# Nanobody variants against a RelE/ParE family toxin

The target was a type II toxin-antitoxin system RelE/ParE family toxin.

Target sequence: MATVLLHPDVEKKLENLPNDIEDRIRSKLKEAGKNPDRHLKPLKGRDEYSLRIGKRRAIIYWNDQQDELRVLEIDTRDTVYQ

Starting nanobody (VHH), numbered sequentially along the chain: QVQLVESGGALVQPGGSLRLSCAASGFTFSDTPRRWYRQAPGKEREWVAGISGDGHLKSYEDSVEGRFTISRDDARNTVYLQMNSLKPEDTAVYYCAARFKVGPGGKELYWGQGTQVTVSS

In silico complex, binder last:
């Protein structure tokens, strides 16, 4: 089970989302930490992975040796559209 | 009644270490997210670190990442902030907070009283 570390910019974005959307995203990030190989897809030609969260995605650096998922970016739209 | 009590603040030399504690009481939710903030003299209170209710999601402000570690002990209902390689810039009153949802879109923070950390140059 990996520790999930959120970049400060990601944390701030999540805090500004409606509660139900924020909860959904945080829940998916926790699921990815429990089973990274089931959820993460490698990005072609890059040292990073993507995680799909509904219509959104997160860019993740997976440090397998230290059992960490570093969430670098998350694609969040305005709260008006999911 | 929700109460958060910080402890562990002290005067330390640069390069030193401290562990802050935040004991919580009076709430019924074991998986409540916890956060650390700090406020230096003449500045606004700023977020430092956060930990999810189950402890698996963590986040750190850029200037403390690699030096500070947030953790929780659910048996003691306590959250810790281990602060290593302390710098004079870390001098502040440190507050812990618990975040609760209020209504469909509302979020509310409950604050402790703060503990003073002073790093003498």
């Amino acid at each position: 089970m990996a520790t999930v570390l959120l970049h400060p910019d990601v944390e701030k974005k999540l805090e500004n989302l409606p509660n139900d959307i924020e909860d959904r995203i945080r829940s998916k990030l926790k699921e990815a930490g429990k089973n990274p190989d089931r959820h993460l897809k490698p990005l072609k030609g890059r040292d990073e992975y993507s995680l799909r969260i509904g219509k959104r995605r997160a860019i993740i650096y997976w440090n397998d040796q230290q059992d960490e998922l570093r969430v670098l970016e998350i694609d969040t739209r305005d709260t008006v559209y999911q | 009644q929700v109460q958060l009590v910080e402890s562990g603040g002290a005067l330390v030399q640069p390069g030193g270490s401290l562990r802050l504690s935040c004991a919580a009481s009076g709430f019924t939710f074991s998986d409540t997210p916890r956060r650390w903030y700090r406020q230096a003299p003449g500045k606004e209170r700023e977020w430092v670190a956060g930990i999810s209710g189950d402890g698996h999601l963590k986040s750190y402000e850029d200037s403390v990442e690699g030096r500070f570690t947030i953790s929780r002990d659910d048996a003691r209902n306590t959250v810790y902030l281990q602060m290593n390689s302390l710098k004079p810039e870390d001098t502040a009153v440190y507050y812990c907070a618990a975040r609760f949802k209020v209504g469909p879109g509302g979020k509310e923070l409950y604050w402790g009283q703060g503990t003073q950390v002073t790093v003498s140059s």

All structures and effects on binding described here came from computation rather than experiment.

## Round 1: R35→E

The replacement R35→E in the binder's CDR1 was predicted to destabilize the complex relative to the starting design, which served as the first baseline. R35 had formed salt bridges with target E11 and E15, although it also lay near the positive target R26. With glutamate, the nanobody could not be placed reliably on the target. A negative side chain facing these glutamates was probably repelled, and R35 was kept.

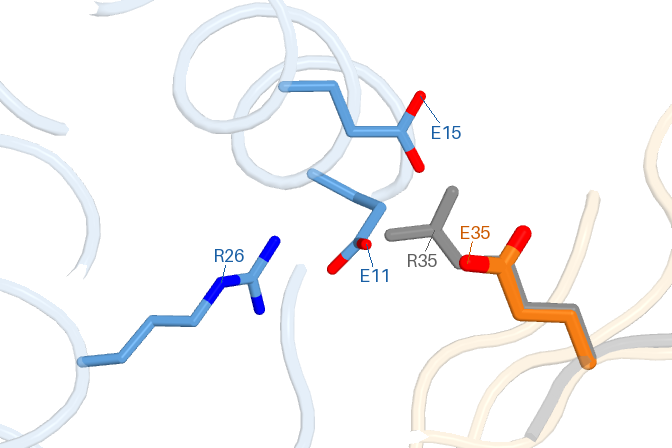
R35→E overlaid on the baseline pose, with the old side chain in gray, the new one in orange and target E11, E15 and R26 in blue. Throughout, dashed lines are the polar contacts of just the one model drawn; the discussion ignores those that don't recur across predictions.

## Round 2: K107→Y

K107→Y, in CDR3, was expected to give a weaker binder. The lysine had hydrogen-bonded to target N19 and to the backbone of target E15 and L17, and had formed a salt bridge with target E22. The variant's binding geometry was uncertain, but a bulky, neutral ring seemed a poor substitute for an ammonium group among so many oxygen atoms. The baseline was unchanged.

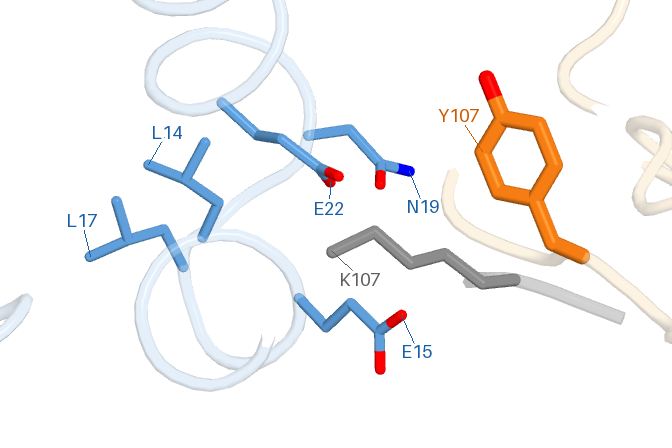
K107→Y overlaid on the baseline pose, beside target L14, E15, L17, N19 and E22.

## Round 3: K58→G

In CDR2, K58→G was expected to hurt and was not retained. The backbone of K58 had hydrogen-bonded to the backbone of V4 and L6 in a target strand. Glycine can make the same bonds in principle, yet no dependable model of the complex emerged. Its flexibility may have made the extended shape needed for strand pairing less favorable, or the lysine side chain itself may have mattered.

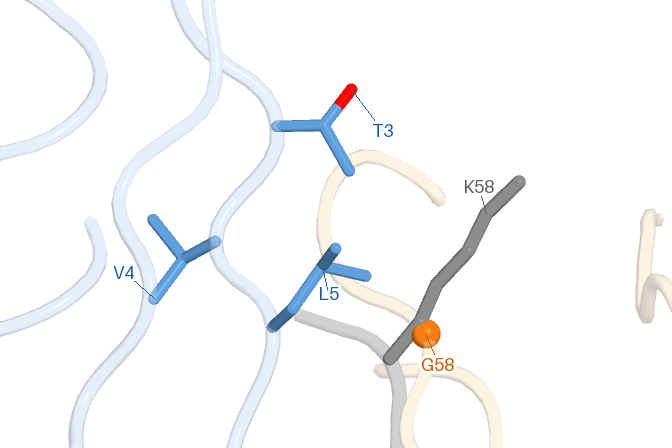
K58→G superimposed on the baseline pose, alongside target T3, V4 and L5.

## Round 4: R35→G

R35→G left the predicted stability of the complex about the same. Glycine gave up the salt bridges to target E11 and E15 and made no lasting contact of its own, while binder R99 in CDR3 gained a salt bridge to E15, which may have compensated. Taken with round 1, this suggested that position 35 tolerated losing its positive charge better than acquiring a negative one. The baseline kept arginine.

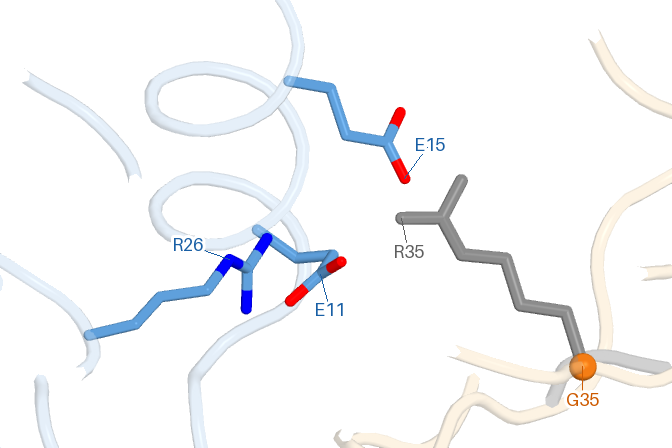
R35→G with target E11, E15 and R26.

## Round 5: H56→I

The CDR2 replacement H56→I was predicted to stabilize the complex greatly, and it became part of the baseline. Histidine had rested against target M1 and made a main-chain hydrogen bond with target V4. Isoleucine preserved both and also reached target K30 and K34, while binder K58 came into contact with target T3.

A lysine has a long hydrocarbon stem beneath its charged tip. The branched, nonpolar isoleucine plausibly fitted against the stems of K30 and K34, and its preference for an extended backbone may also have supported the strand pairing.

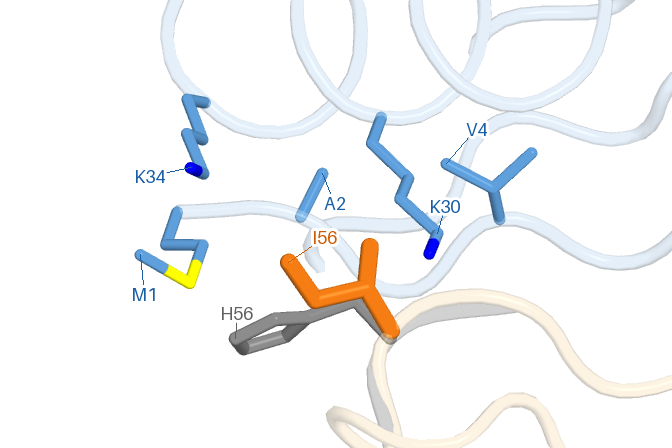
H56→I among target M1, A2, V4, K30 and K34.

## Round 6: K58→Y

With K58→Y, the nanobody was expected to be a weaker binder than the new baseline. Tyrosine maintained the main-chain bonds to target V4 and L6 but lost the contact with target T3. Elsewhere, binder Y60 gained contact with target L5, and binder I56 lost its contact with target M1. These mixed changes gave no clear cause, though they suggested that intact backbone pairing was not all that mattered at position 58. Lysine stayed.

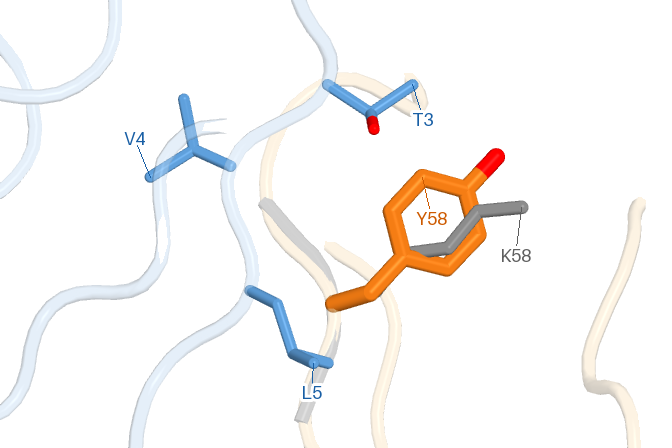
K58→Y next to target T3, V4 and L5.

## Round 7: G106→S

G106→S in CDR3 was predicted to destabilize the complex and was set aside. The glycine backbone had hydrogen-bonded to target N19, whereas serine only grazed that residue. Neighboring binder K107 also lost its hydrogen bond to N19. Glycine can adopt backbone angles that are costly for other residues, so even a small side chain may have strained this part of the loop.

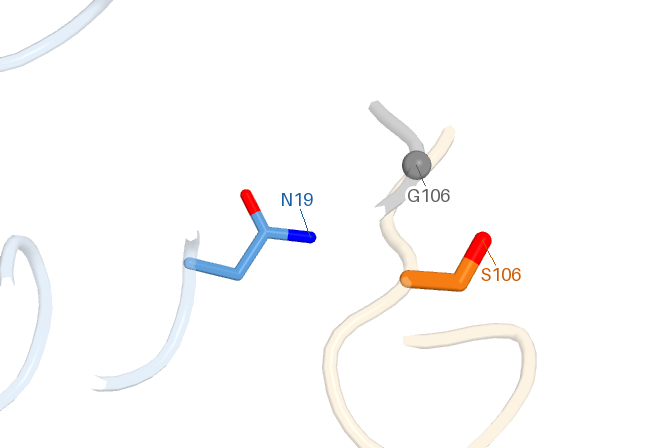
G106→S and target N19.

## Round 8: D54→S

A much weaker binder was expected from D54→S in CDR2. In the baseline, D54 lay against K30 on a target helix and formed a salt bridge with it. The serine variant had no trustworthy bound arrangement, so its contacts could not be read. Serine is shorter and uncharged, which made loss of the pairing with K30 a likely explanation. D54 was retained.

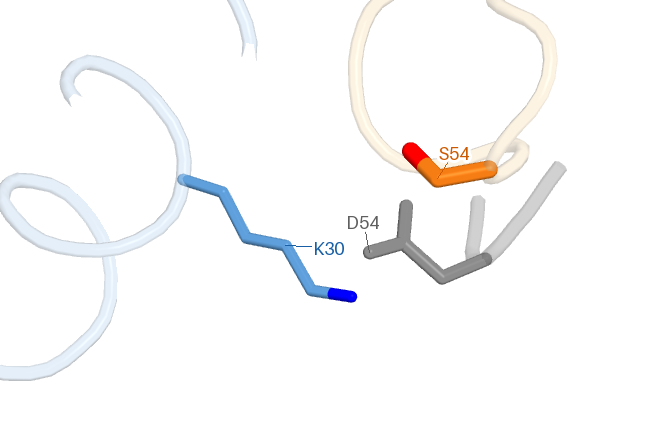
D54→S and target K30.

## Round 9: G105→Y

G105→Y, in CDR3, was expected to help, and it joined H56→I in the baseline. Glycine had made only marginal contact with target N19, while tyrosine settled against target P18. Aromatic rings often associate favorably with proline rings, and this added surface probably contributed to the gain.

Other contacts shifted too. Binder Y60 met target L5, binder I56 lost contact with target M1, and binder K107 leaned on target E15 instead of N19, although it still hydrogen-bonded to N19.

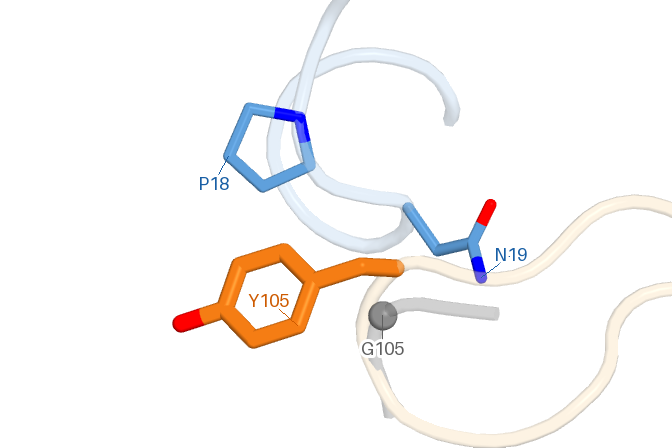
G105→Y beside target P18 and N19.

## Round 10: K58→F

The complex was predicted to be destabilized by K58→F, so the baseline again kept lysine. Phenylalanine preserved the contact with target T3 and the main-chain bonds to target V4 and L6, leaving the result unexplained by the contacts. Since glycine, tyrosine and phenylalanine all fared worse, the charge or the long, flexible side chain of lysine may have mattered in a way that no single contact showed.

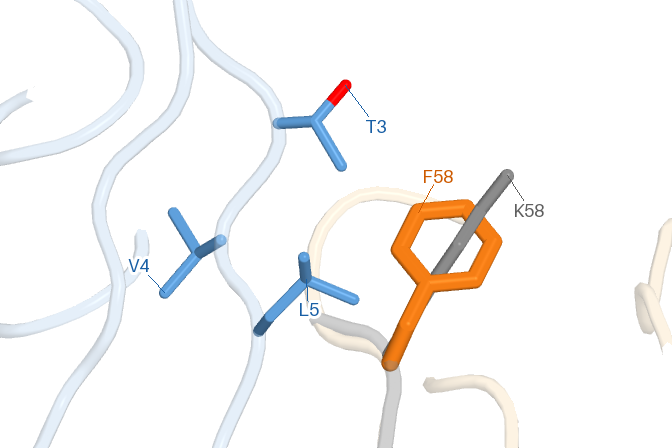
K58→F alongside target T3, V4 and L5.

## Round 11: P104→Y

P104→Y in CDR3 was expected neither to help nor to hurt appreciably. Proline had hydrogen-bonded to target N19 through its backbone, and tyrosine did the same while adding contact with target P18. Meanwhile, binder K107 stopped resting on target E15. Binder Y105 already lay against P18, so a second ring there may have had little to add. The replacement was not carried forward.

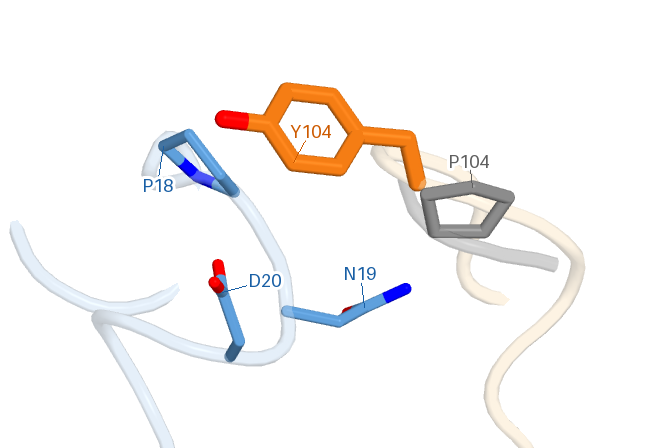
P104→Y near target P18, N19 and D20.

## Round 12: P104→R

Predicted binding was essentially unchanged by P104→R, and proline remained in the baseline. Arginine kept the backbone bonds to target N19, touched target P18 and formed a salt bridge with target D20. In the binder's framework, however, W47 lost contact with target P8 and Y60 with target L5.

The gains and losses may have cancelled. Alternatively, since proline, tyrosine and arginine fared alike, position 104 may have contributed mainly through its backbone.

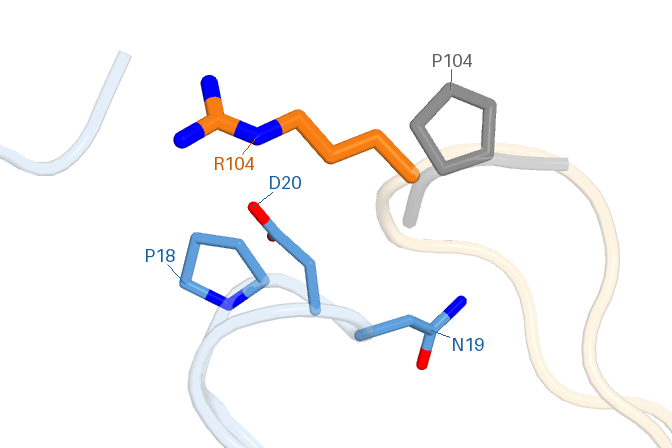
P104→R near target P18, N19 and D20.

## Round 13: G106→S

Applied to the baseline that now carried Y105, G106→S was again expected to hurt. This time serine retained the backbone hydrogen bond to target N19, while binder K107 shifted from lying against target E15 to lying against N19. The bonds lost in round 7 therefore could not account for both results. A preference for glycine's backbone geometry fitted better, as K107 was disturbed each time. G106 stayed in place.

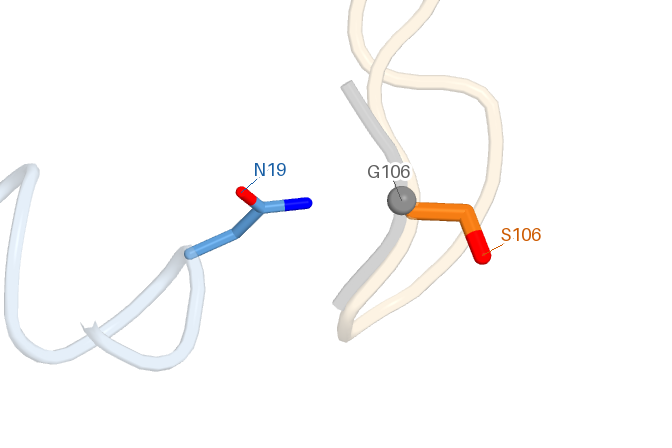
G106→S shown with target N19.

## Round 14: K107→H

The K107→H variant was expected to be a weaker binder and was dropped. Lysine had touched target E15, hydrogen-bonded to the target's L17 backbone and N19, and paired with target E22. Histidine held no persistent contact with the target. It is shorter than lysine and mostly uncharged at neutral pH, so this result, like that for tyrosine, pointed to a need for both flexible reach and positive charge.

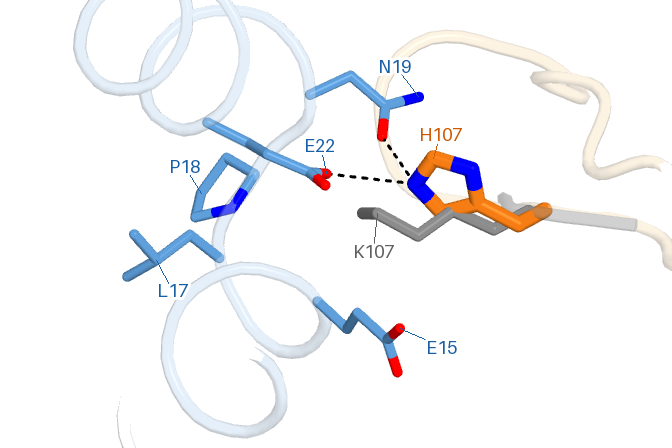
K107→H among target E15, L17, P18, N19 and E22.

## Round 15: I56→Y

I56→Y was predicted to destabilize the complex severely. Tyrosine kept the main-chain bond to target V4 and the contact with target K30, but it touched target M1 in place of K34. Its binder neighbors were affected as well: L57 lost contact with target K30, and K58 with target T3.

Tyrosine thus resembled the original histidine, which had also touched M1 and missed K34. Both rings probably fitted this space less well than a compact aliphatic side chain. Isoleucine was kept.

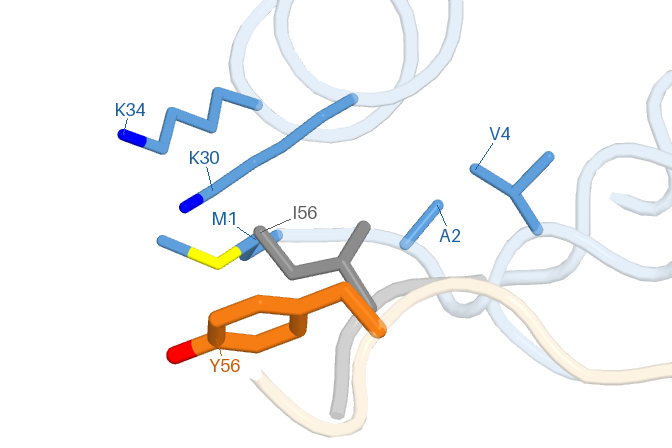
I56→Y among target M1, A2, V4, K30 and K34.

## Round 16: G53→D

G53→D in CDR2 was expected to produce a stronger binder and entered the baseline. Glycine had made no consistent contact with the target, whereas aspartate formed a salt bridge with target K30. Binder D54 kept its own bridge to that lysine, so the added carboxylate probably reinforced an existing charge pairing.

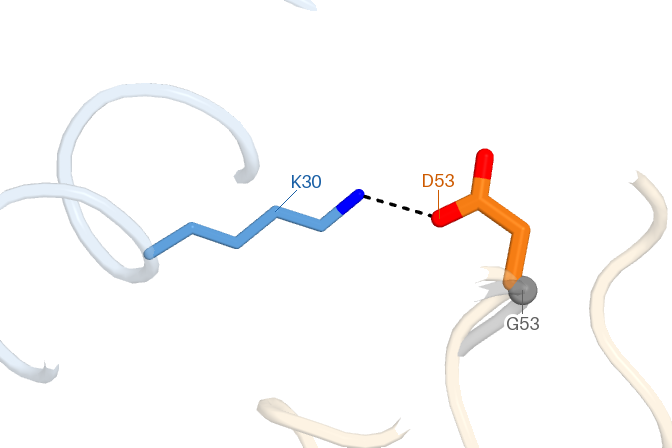
G53→D and target K30.

## G53→D/H56→I/G105→Y

The best design overall carried G53→D/H56→I/G105→Y. It was expected to be a much stronger binder than the starting nanobody, and its interface was modelled with confidence.

Final sequence: QVQLVESGGALVQPGGSLRLSCAASGFTFSDTPRRWYRQAPGKEREWVAGISDDGILKSYEDSVEGRFTISRDDARNTVYLQMNSLKPEDTAVYYCAARFKVGPYGKELYWGQGTQVTVSS

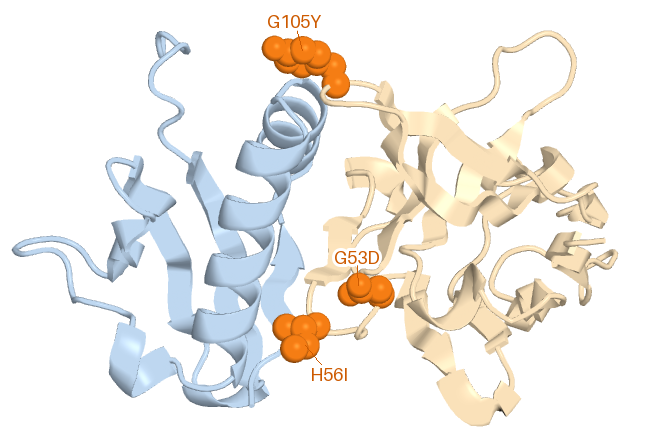
The whole final complex, with the target in pale blue, the binder in pale orange and the side chains of G53→D/H56→I/G105→Y as orange spheres.

## What the predictions favored

The predictions favored a binder whose CDR2 paired with the target strand at V4 and L6, through the backbone of positions 56 and 58, while gathering side chains around target K30. Aspartates at binder positions 53 and 54 matched that lysine's charge, and the branched, nonpolar I56 lay against target K30 and K34. Binder L57, which was never varied, spanned the target's strand and helix. Lysine was preferred at 58, for reasons the contacts left unclear.

In CDR3, the favored arrangement surrounded target P18, N19 and E22. It had an aromatic side chain at 105, glycine at 106 and a long, positive lysine at 107, while position 104 accepted quite different side chains. Binder R35, R99 and K101 faced the target's acidic E11, E15, E22 and D23, although R35 could give way to glycine with little predicted effect.

The largest predicted penalties came from replacing the acid at binder position 54 with serine and from putting tyrosine at 56. The predictions also disfavored a negative charge at 35, glycine or an aromatic residue at 58, serine at 106, and a ring in place of the lysine at 107.